Client: The target is the hydrogenase maturation factor HypA from a Chloroflexota bacterium.

Target sequence: MHEGALTEDLFEHVLIHAKEANARRVARVKVTIGALSDATPDSIKFYFDALAPGTLAEGAALEFESAPGLAHCVACNKDVEIDELYAACPDCGAFPLKVTRGNGVYLSSLEVETDEAKHEHIHK

Starting nanobody: QVQLVESGGGSVQAGGSLRLSCAASGVISSFLSVGWFRQAPGKQREFVAAIDSRRGRTYYADSVKGRFTITRDNAKNTMYLQMDSLKPEDTAVYYCNAERLLVGDEVQDYWGQGTQVTVSS

Co-folded model of the target and the binder:
Amino acid sequence: MHEGALTEDLFEHVLIHAKEANARRVARVKVTIGALSDATPDSIKFYFDALAPGTLAEGAALEFESAPGLAHCVACNKDVEIDELYAACPDCGAFPLKVTRGNGVYLSSLEVETDEAKHEHIHK
Amino acid sequence: QVQLVESGGGSVQAGGSLRLSCAASGVISSFLSVGWFRQAPGKQREFVAAIDSRRGRTYYADSVKGRFTITRDNAKNTMYLQMDSLKPEDTAVYYCNAERLLVGDEVQDYWGQGTQVTVSS
């Protein structure tokens, strides 16, 4: 499944960053789902929960937020919101604008517990 | 590692047809998008056509709309560009492209080596 592969990549990033922070446990994972993505919170949580047992991320709470689809318009020299993978610039009509953000799933932050019983908030 | 290999290029008279193929070493349905670009001598590479792999929606440059048709065969892991009513302006090297999502804000692009299409008057 497309979401399965994305979630495996997300999960690996979670573990890498948790280990870099010397975490005993991952308490919370904040995930941004791009508006152009067809992934859903339920699908990401399903795959993540299947991967997590026996790892630092077991039992982590997942939180979700969204981000708009963005493309860069060279003619206007700015980022614009788009709602398709290939779109015309809403300001000047240039086509095609290629999506640069909002088509995938992103790790936004982690909250981890360390041996000193404190939570660290790791921004991505 | 993903590799894309184009085939089906050649020379044809104006008004003729060609069918380009792009065979992928990765599963085509797992990419964000697959498509075709072209580059004529002395010009920048330009968009021709693409498929949104998740939704199956197709996109065409205005210059080829109605004449070119992009399709895919997931069982053969191959994408096709049917080019009908060819014009001398369509003469270019045609490149197959695929994009894979990465975690974060990045998209990984893969490109084929290109196949020459020449359309004579």
């Amino acid at each position: 499944m497309h979401e399965g592969a994305l979630t495996e990549d997300l999960f690996e990033h979670v573990l890498i960053h948790a280990k870099e922070a010397n975490a005993r446990r991952v308490a919370r994972v904040k995930v941004t789902i791009g508006a152009l993505s067809d992934a859903t919170p339920d699908s990401i949580k399903f795959y993540f929960d299947a991967l997590a047992p026996g790892t630092l991320a077991e039992g982590a709470a997942l939180e979700f937020e969204s981000a708009p689809g963005l493309a860069h318009c060279v003619a206007c020299n700015k980022d614009v919101e788009i709602d398709e993978l290939y779109a015309a610039c809403p300001d000047c009509g240039a086509f095609p604008l290629k999506v640069t953000r909002g088509n995938g799933v992103y790790l936004s932050s982690l909250e981890v517990e360390t041996d000193e019983a404190k939570h660290e908030h790791i921004h991505k | 590692q993903v590799q894309l290999v184009e085939s089906g290029g050649g020379s044809v008279q104006a008004g003729g047809s060609l069918r380009l193929s792009c065979a992928a070493s990765g599963v085509i349905s797992s990419f964000l998008s697959v498509g075709w670009f072209r580059q004529a001598p002395g010009k920048q590479r330009e968009f021709v056509a693409a498929i949104d792999s998740r939704r199956g929606r197709t996109y065409y440059a205005d210059s080829v709309k109605g004449r070119f048709t992009i399709t895919r065969d997931n069982a053969k892991n191959t994408m096709y560009l049917q080019m009908d009513s060819l014009k001398p302006e369509d003469t270019a090297v045609y490149y197959c492209n695929a994009e894979r999502l990465l975690v974060g804000d990045e998209v990984q692009d893969y490109w084929g080596q290109g196949t020459q299409v020449t359309v004579s008057s």

Consultant: All structures and effects here come from computation rather than experiment.

Client: Numbering sequentially along each chain, what does swapping the nanobody's asparagine 97 to tyrosine do?

Consultant: It ranks lower. This CDR3 asparagine has no steady target contact, and the tyrosine variant has no reliable pose, so contacts don't explain the drop.

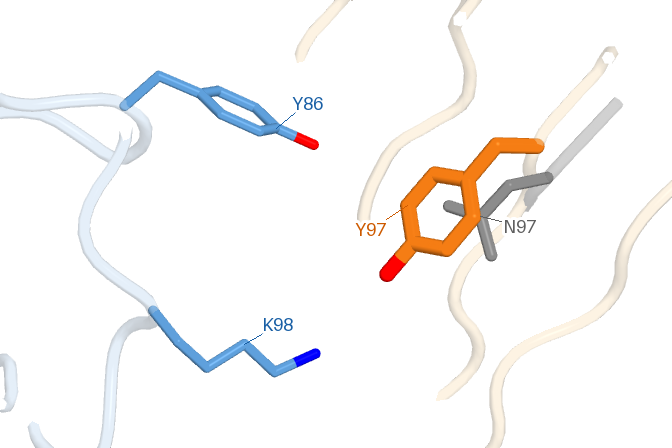
Asparagine 97 to tyrosine near target Tyr86 and Lys98, with old side chains gray, new ones orange and target residues blue. The close-ups each come from a single predicted structure, whose polar contacts are dashed; the text follows the consensus of the predictions, so the two can differ.

Client: And arginine 54 to leucine, in CDR2?

Consultant: That is predicted to be damaging. Arginine pairs with target Asp38, hydrogen-bonds to the Leu36 and Asn103 backbones and lies against His2. Leucine can't supply those polar bonds, which may be why the pose becomes uncertain.

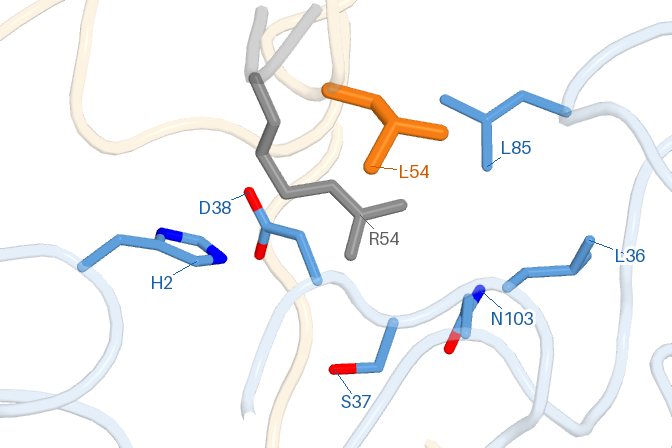
Arginine 54 to leucine, overlaid on the earlier pose, near target His2, Leu36 and Asp38.

Client: What about leucine 32 to threonine, tyrosine 59 to asparagine and leucine 101 to valine?

Consultant: The modelled interaction gets weaker. The original side chains rest against target Leu85, Tyr86 and Asn103, among others. All three shrink and no dependable pose remains, but none can be singled out.

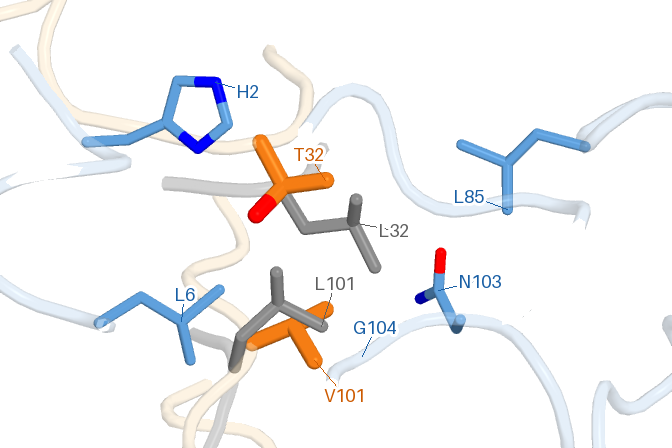
Leucine 101 to valine and leucine 32 to threonine near target Leu85 and Asn103.

Client: Alanine 50 to leucine, aspartate 52 to serine and leucine 101 to tyrosine?

Consultant: Predicted affinity falls. The old residues touch target Tyr86, Leu85 and Asn103, respectively. Added bulk might crowd the interface, though the pose is too uncertain to tell.

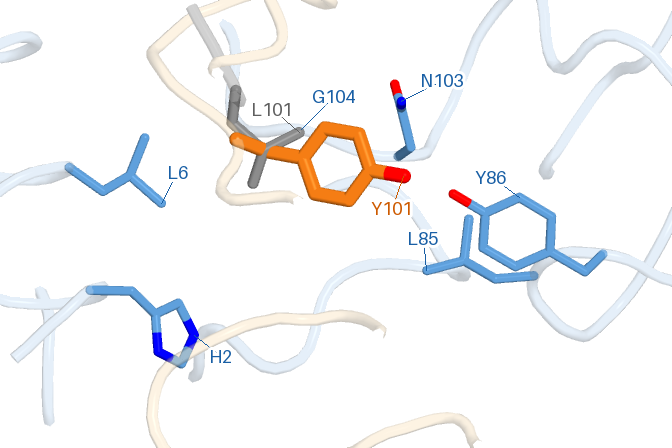
Leucine 101 to tyrosine near target Asn103 and Gly104.

Client: Leucine 32 to serine, in CDR1?

Consultant: It is predicted to be tolerated, ranking about level, and isn't kept. Leucine sits against target Leu85 and Asn103, whereas serine only grazes Leu85, suggesting that this packing is dispensable.

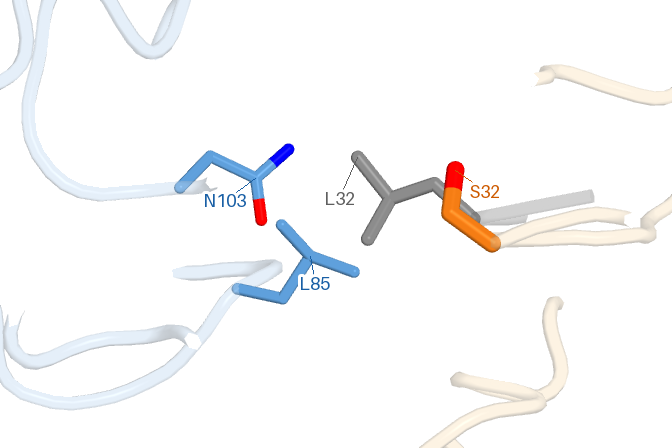
Leucine 32 to serine near target Leu85 and Asn103.

Client: Arginine 54 to tyrosine, tyrosine 59 to glutamine and valine 103 to methionine?

Consultant: This variant ranks lower, without a credible pose. It gives up the salt bridge to target Asp38, the ring against Tyr86 and the valine against the helix at Asp9, Leu10 and His13. Any could matter.

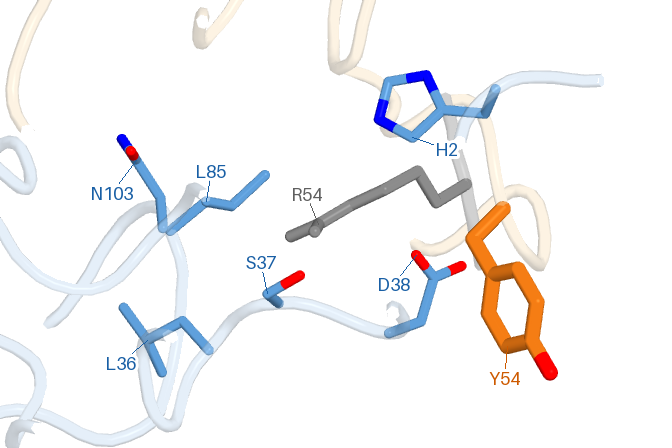
Arginine 54 to tyrosine, overlaid on the earlier pose, near target His2 and Asp38.

Client: Tyrosine 59 to arginine alone?

Consultant: The swap is predicted to be damaging. The CDR2 tyrosine lies against target Glu84 and Tyr86. Arginine could in principle pair with the glutamate, yet the pose becomes unreliable, so the ring seems more useful than a charge.

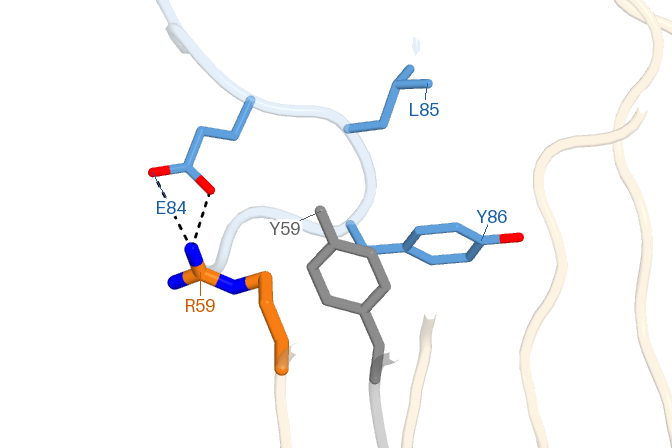
Tyrosine 59 to arginine near target Glu84 and Tyr86.

Client: Serine 33 to arginine?

Consultant: Predicted affinity drops. This CDR1 serine just brushes target Leu85 and Tyr86. Arginine yields no convincing pose, perhaps because it lacks room.

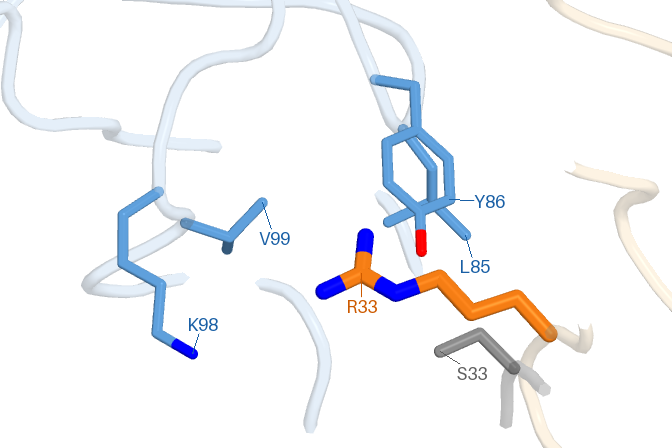
Serine 33 to arginine near target Leu85, Tyr86 and Lys98.

Client: Leucine 32 to phenylalanine?

Consultant: It ranks higher and becomes the working design. The ring keeps the contact with target Leu85 but not Asn103. The nanobody's Arg55 now rests on target Leu36 and its Tyr59 on Leu85, so the benefit may be indirect.

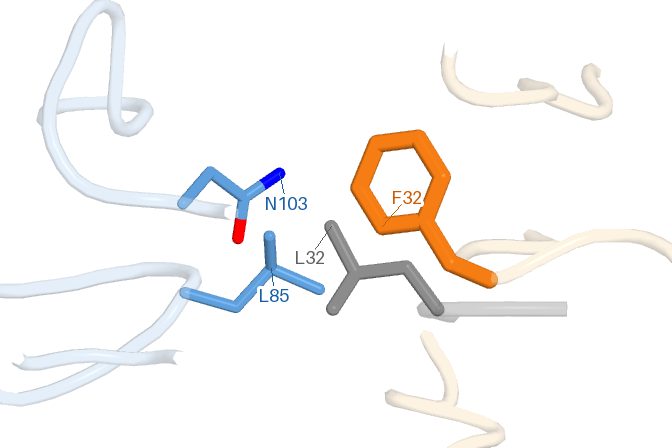
Leucine 32 to phenylalanine near target Leu85 and Asn103.

Client: Valine 34 to methionine, leucine 101 to alanine, valine 103 to proline and glycine 104 to threonine?

Consultant: The modelled interaction gets stronger, and all four carry forward. Proline retains valine's contacts with target Asp9 and His13 and adds a backbone hydrogen bond to Leu107, possibly by stiffening CDR3. Threonine reaches His13, alanine still meets Asn103, and position 34 still lacks a steady contact. The credit can't be divided.

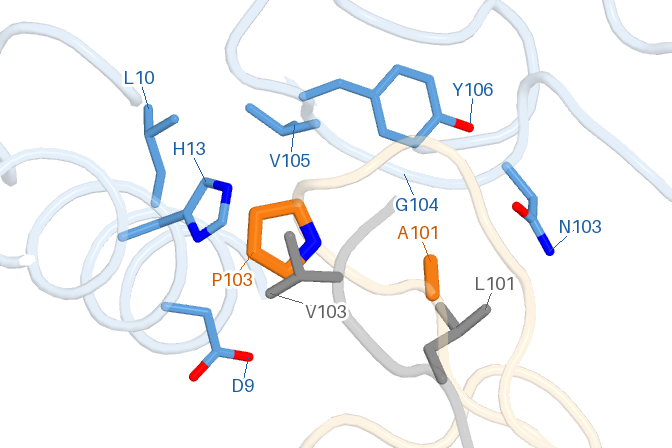
Valine 103 to proline and leucine 101 to alanine near target Asp9, His13 and Asn103.

Client: Tyrosine 59 to leucine?

Consultant: It ranks below the working design. Leucine still touches target Tyr86 and reaches Phe95, but the nanobody's framework Phe47 loses contact with Tyr86. Hydrophobicity alone apparently doesn't replace tyrosine here.

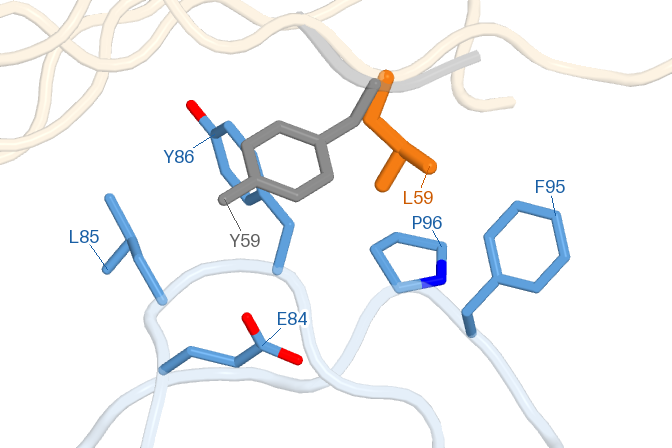
Tyrosine 59 to leucine near target Tyr86 and Phe95.

Client: Arginine 57 to tyrosine?

Consultant: Predicted affinity is about unchanged, so arginine stays. Its salt bridge from CDR2 to target Glu84 disappears, and tyrosine finds no steady partner. That bridge seems to contribute little.

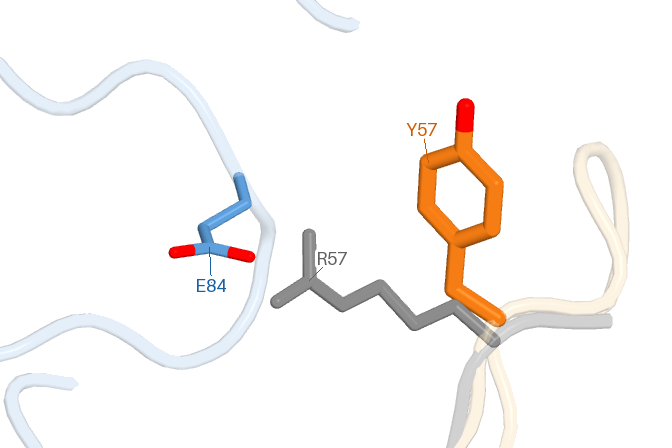
Arginine 57 to tyrosine near target Glu84.

Client: Arginine 55 to tyrosine, arginine 57 to aspartate, glutamate 99 to tryptophan and aspartate 109 to tryptophan?

Consultant: Together they are predicted to be severely damaging, leaving no trustworthy pose. The arginines pair with target Asp38 and Glu84, and both original acids with Lys98. Removing so much complementary charge at once is a plausible cause.

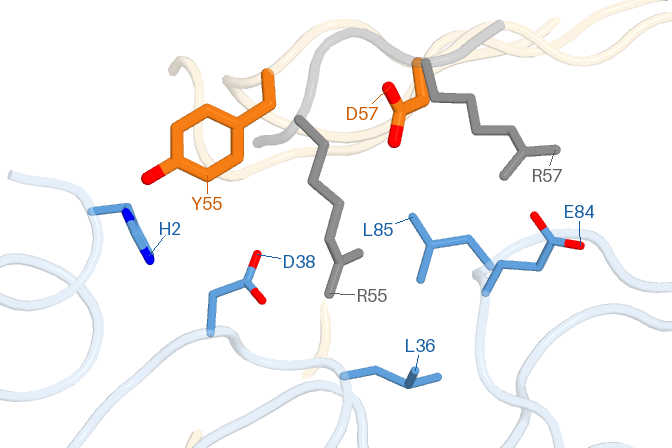
Arginine 55 to tyrosine and arginine 57 to aspartate, overlaid on the earlier pose, near target Asp38 and Glu84.

Client: Phenylalanine 32 to serine?

Consultant: That is predicted to be advantageous and joins the working design. Packing against target Leu85, Val99 and Asn103 gives way to a hydrogen bond with Asn103, while the nanobody's Ser33 settles against Tyr86. Serine was neutral earlier, so its value probably depends on the intervening swaps.

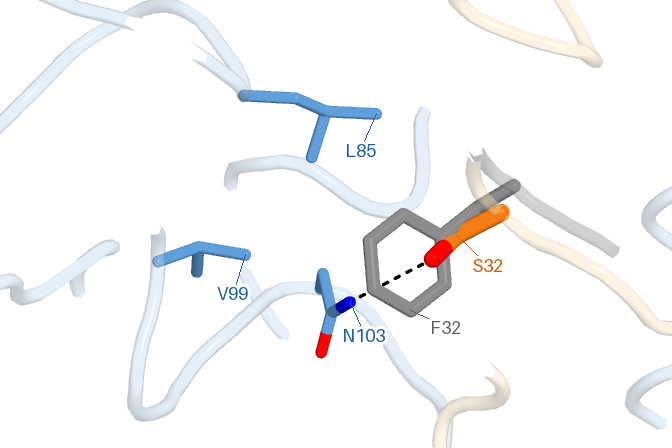
Phenylalanine 32 to serine near target Leu85, Val99 and Asn103.

Client: Asparagine 97 to tyrosine, glutamate 99 to aspartate and aspartate 105 to glutamate?

Consultant: Predicted affinity rises, and the trio is kept. Tyrosine preserves the hydrogen bond that asparagine now makes to target Lys98 and also lies against it. Aspartate maintains the Lys98 salt bridge, and the longer glutamate adds packing to the Arg101 bridge. Tyr97 ranked lower in the starting design, so either context matters or its companions outweigh it.

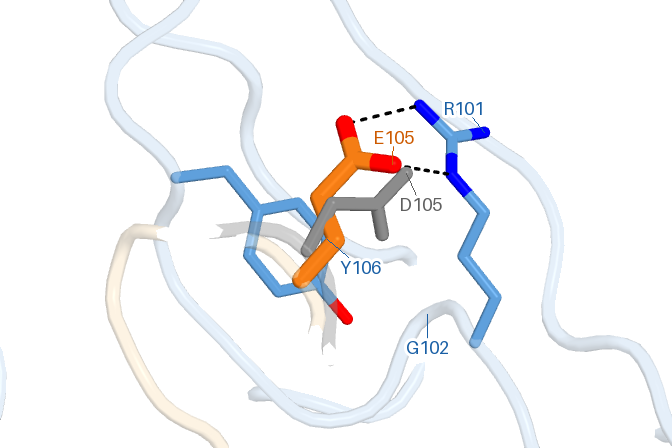
Aspartate 105 to glutamate near target Arg101 and Tyr106.

Client: Serine 29 to leucine, proline 103 to phenylalanine and glutamate 105 to isoleucine?

Consultant: The modelled interaction gets far weaker, with no clear pose. Serine's backbone bonds to target His2, proline fits against the helix, and glutamate pairs with Arg101. Crowding or the lost charge could be responsible.

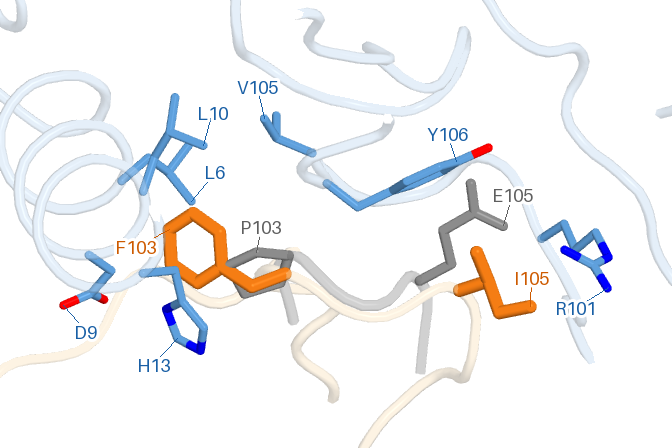
Proline 103 to phenylalanine and glutamate 105 to isoleucine near target Leu10, His13 and Arg101.

Client: Serine 29 to tyrosine, arginine 57 to glutamate and valine 107 to threonine?

Consultant: These are predicted to be tolerated, but rank no higher and aren't adopted. The bond to target His2 survives, as a backbone contact can. Glutamate puts like charge beside Glu84 and threonine loosens the contact with Thr100, perhaps offset by the nanobody's Arg55 and Thr104 resting on target Asp38 and His13.

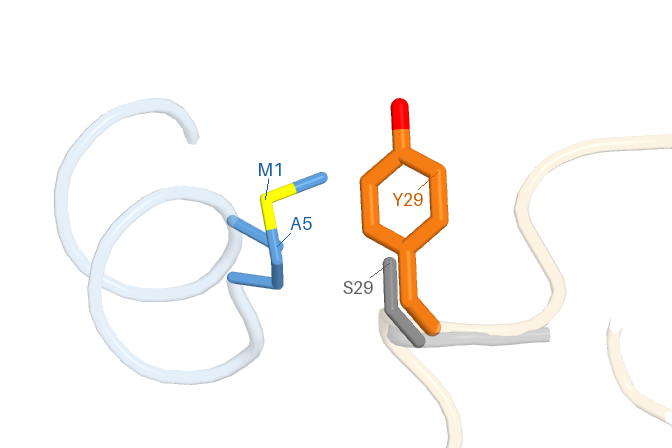
Serine 29 to tyrosine near target Met1 and Ala5.

Client: Serine 33 to lysine, arginine 57 to glutamate and threonine 104 to valine?

Consultant: The variant ranks far lower and has no reliable pose. Serine's hydrogen bond to target Tyr86 and arginine's bridge to Glu84 are given up, while threonine only skims His13. Lysine is my suspect, since arginine at 33 also ranked lower and Glu57 was tolerated before, but it isn't isolated.

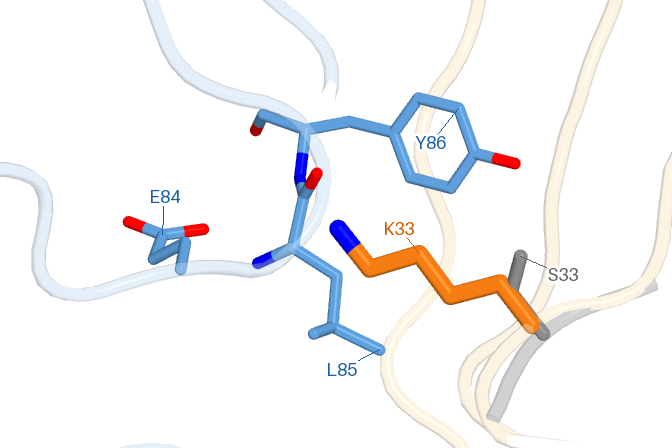
Serine 33 to lysine, overlaid on the earlier pose, near target Leu85 and Tyr86.

Client: Which design is best overall?

Consultant: The working design, with Ser32, Met34, Tyr97, Asp99, Ala101, Pro103, Thr104 and Glu105. It ranks far above the start, with a confidently predicted interface.

Final sequence: QVQLVESGGGSVQAGGSLRLSCAASGVISSFSSMGWFRQAPGKQREFVAAIDSRRGRTYYADSVKGRFTITRDNAKNTMYLQMDSLKPEDTAVYYCYADRALPTEEVQDYWGQGTQVTVSS

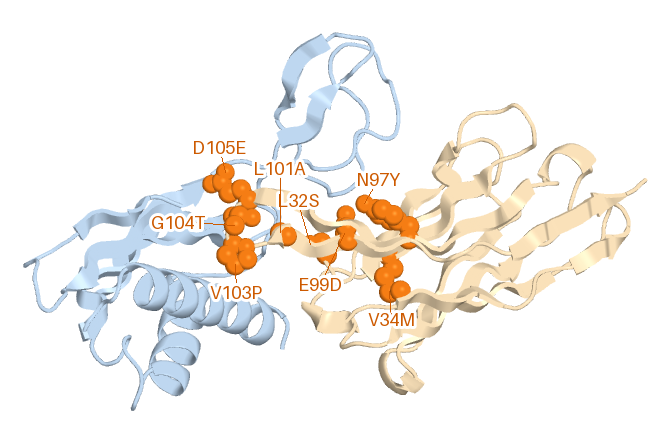
The final complex, with the target pale blue, the nanobody pale orange and side chains changed from the start as orange spheres.

Client: What does this target want from a binder?

Consultant: The predictions favor surrounding target Tyr86 with the nanobody's aromatic Phe47 and Tyr59 and small Ser33 and Ala50. They favor arginines at 54 and 55 near target His2 and Asp38, and acids at 99 and 105 facing target Lys98 and Arg101. The best design also sets a compact proline at 103 against the target's helix, and serine at 32 bonds to target Asn103. Positions 29 and 57 look more forgiving.

The predictions argue against replacing the nanobody's Tyr59 or Arg54, putting long positive side chains at 33 and removing several salt bridges together. Bulk at 103 also looks risky, though it appears only alongside other swaps.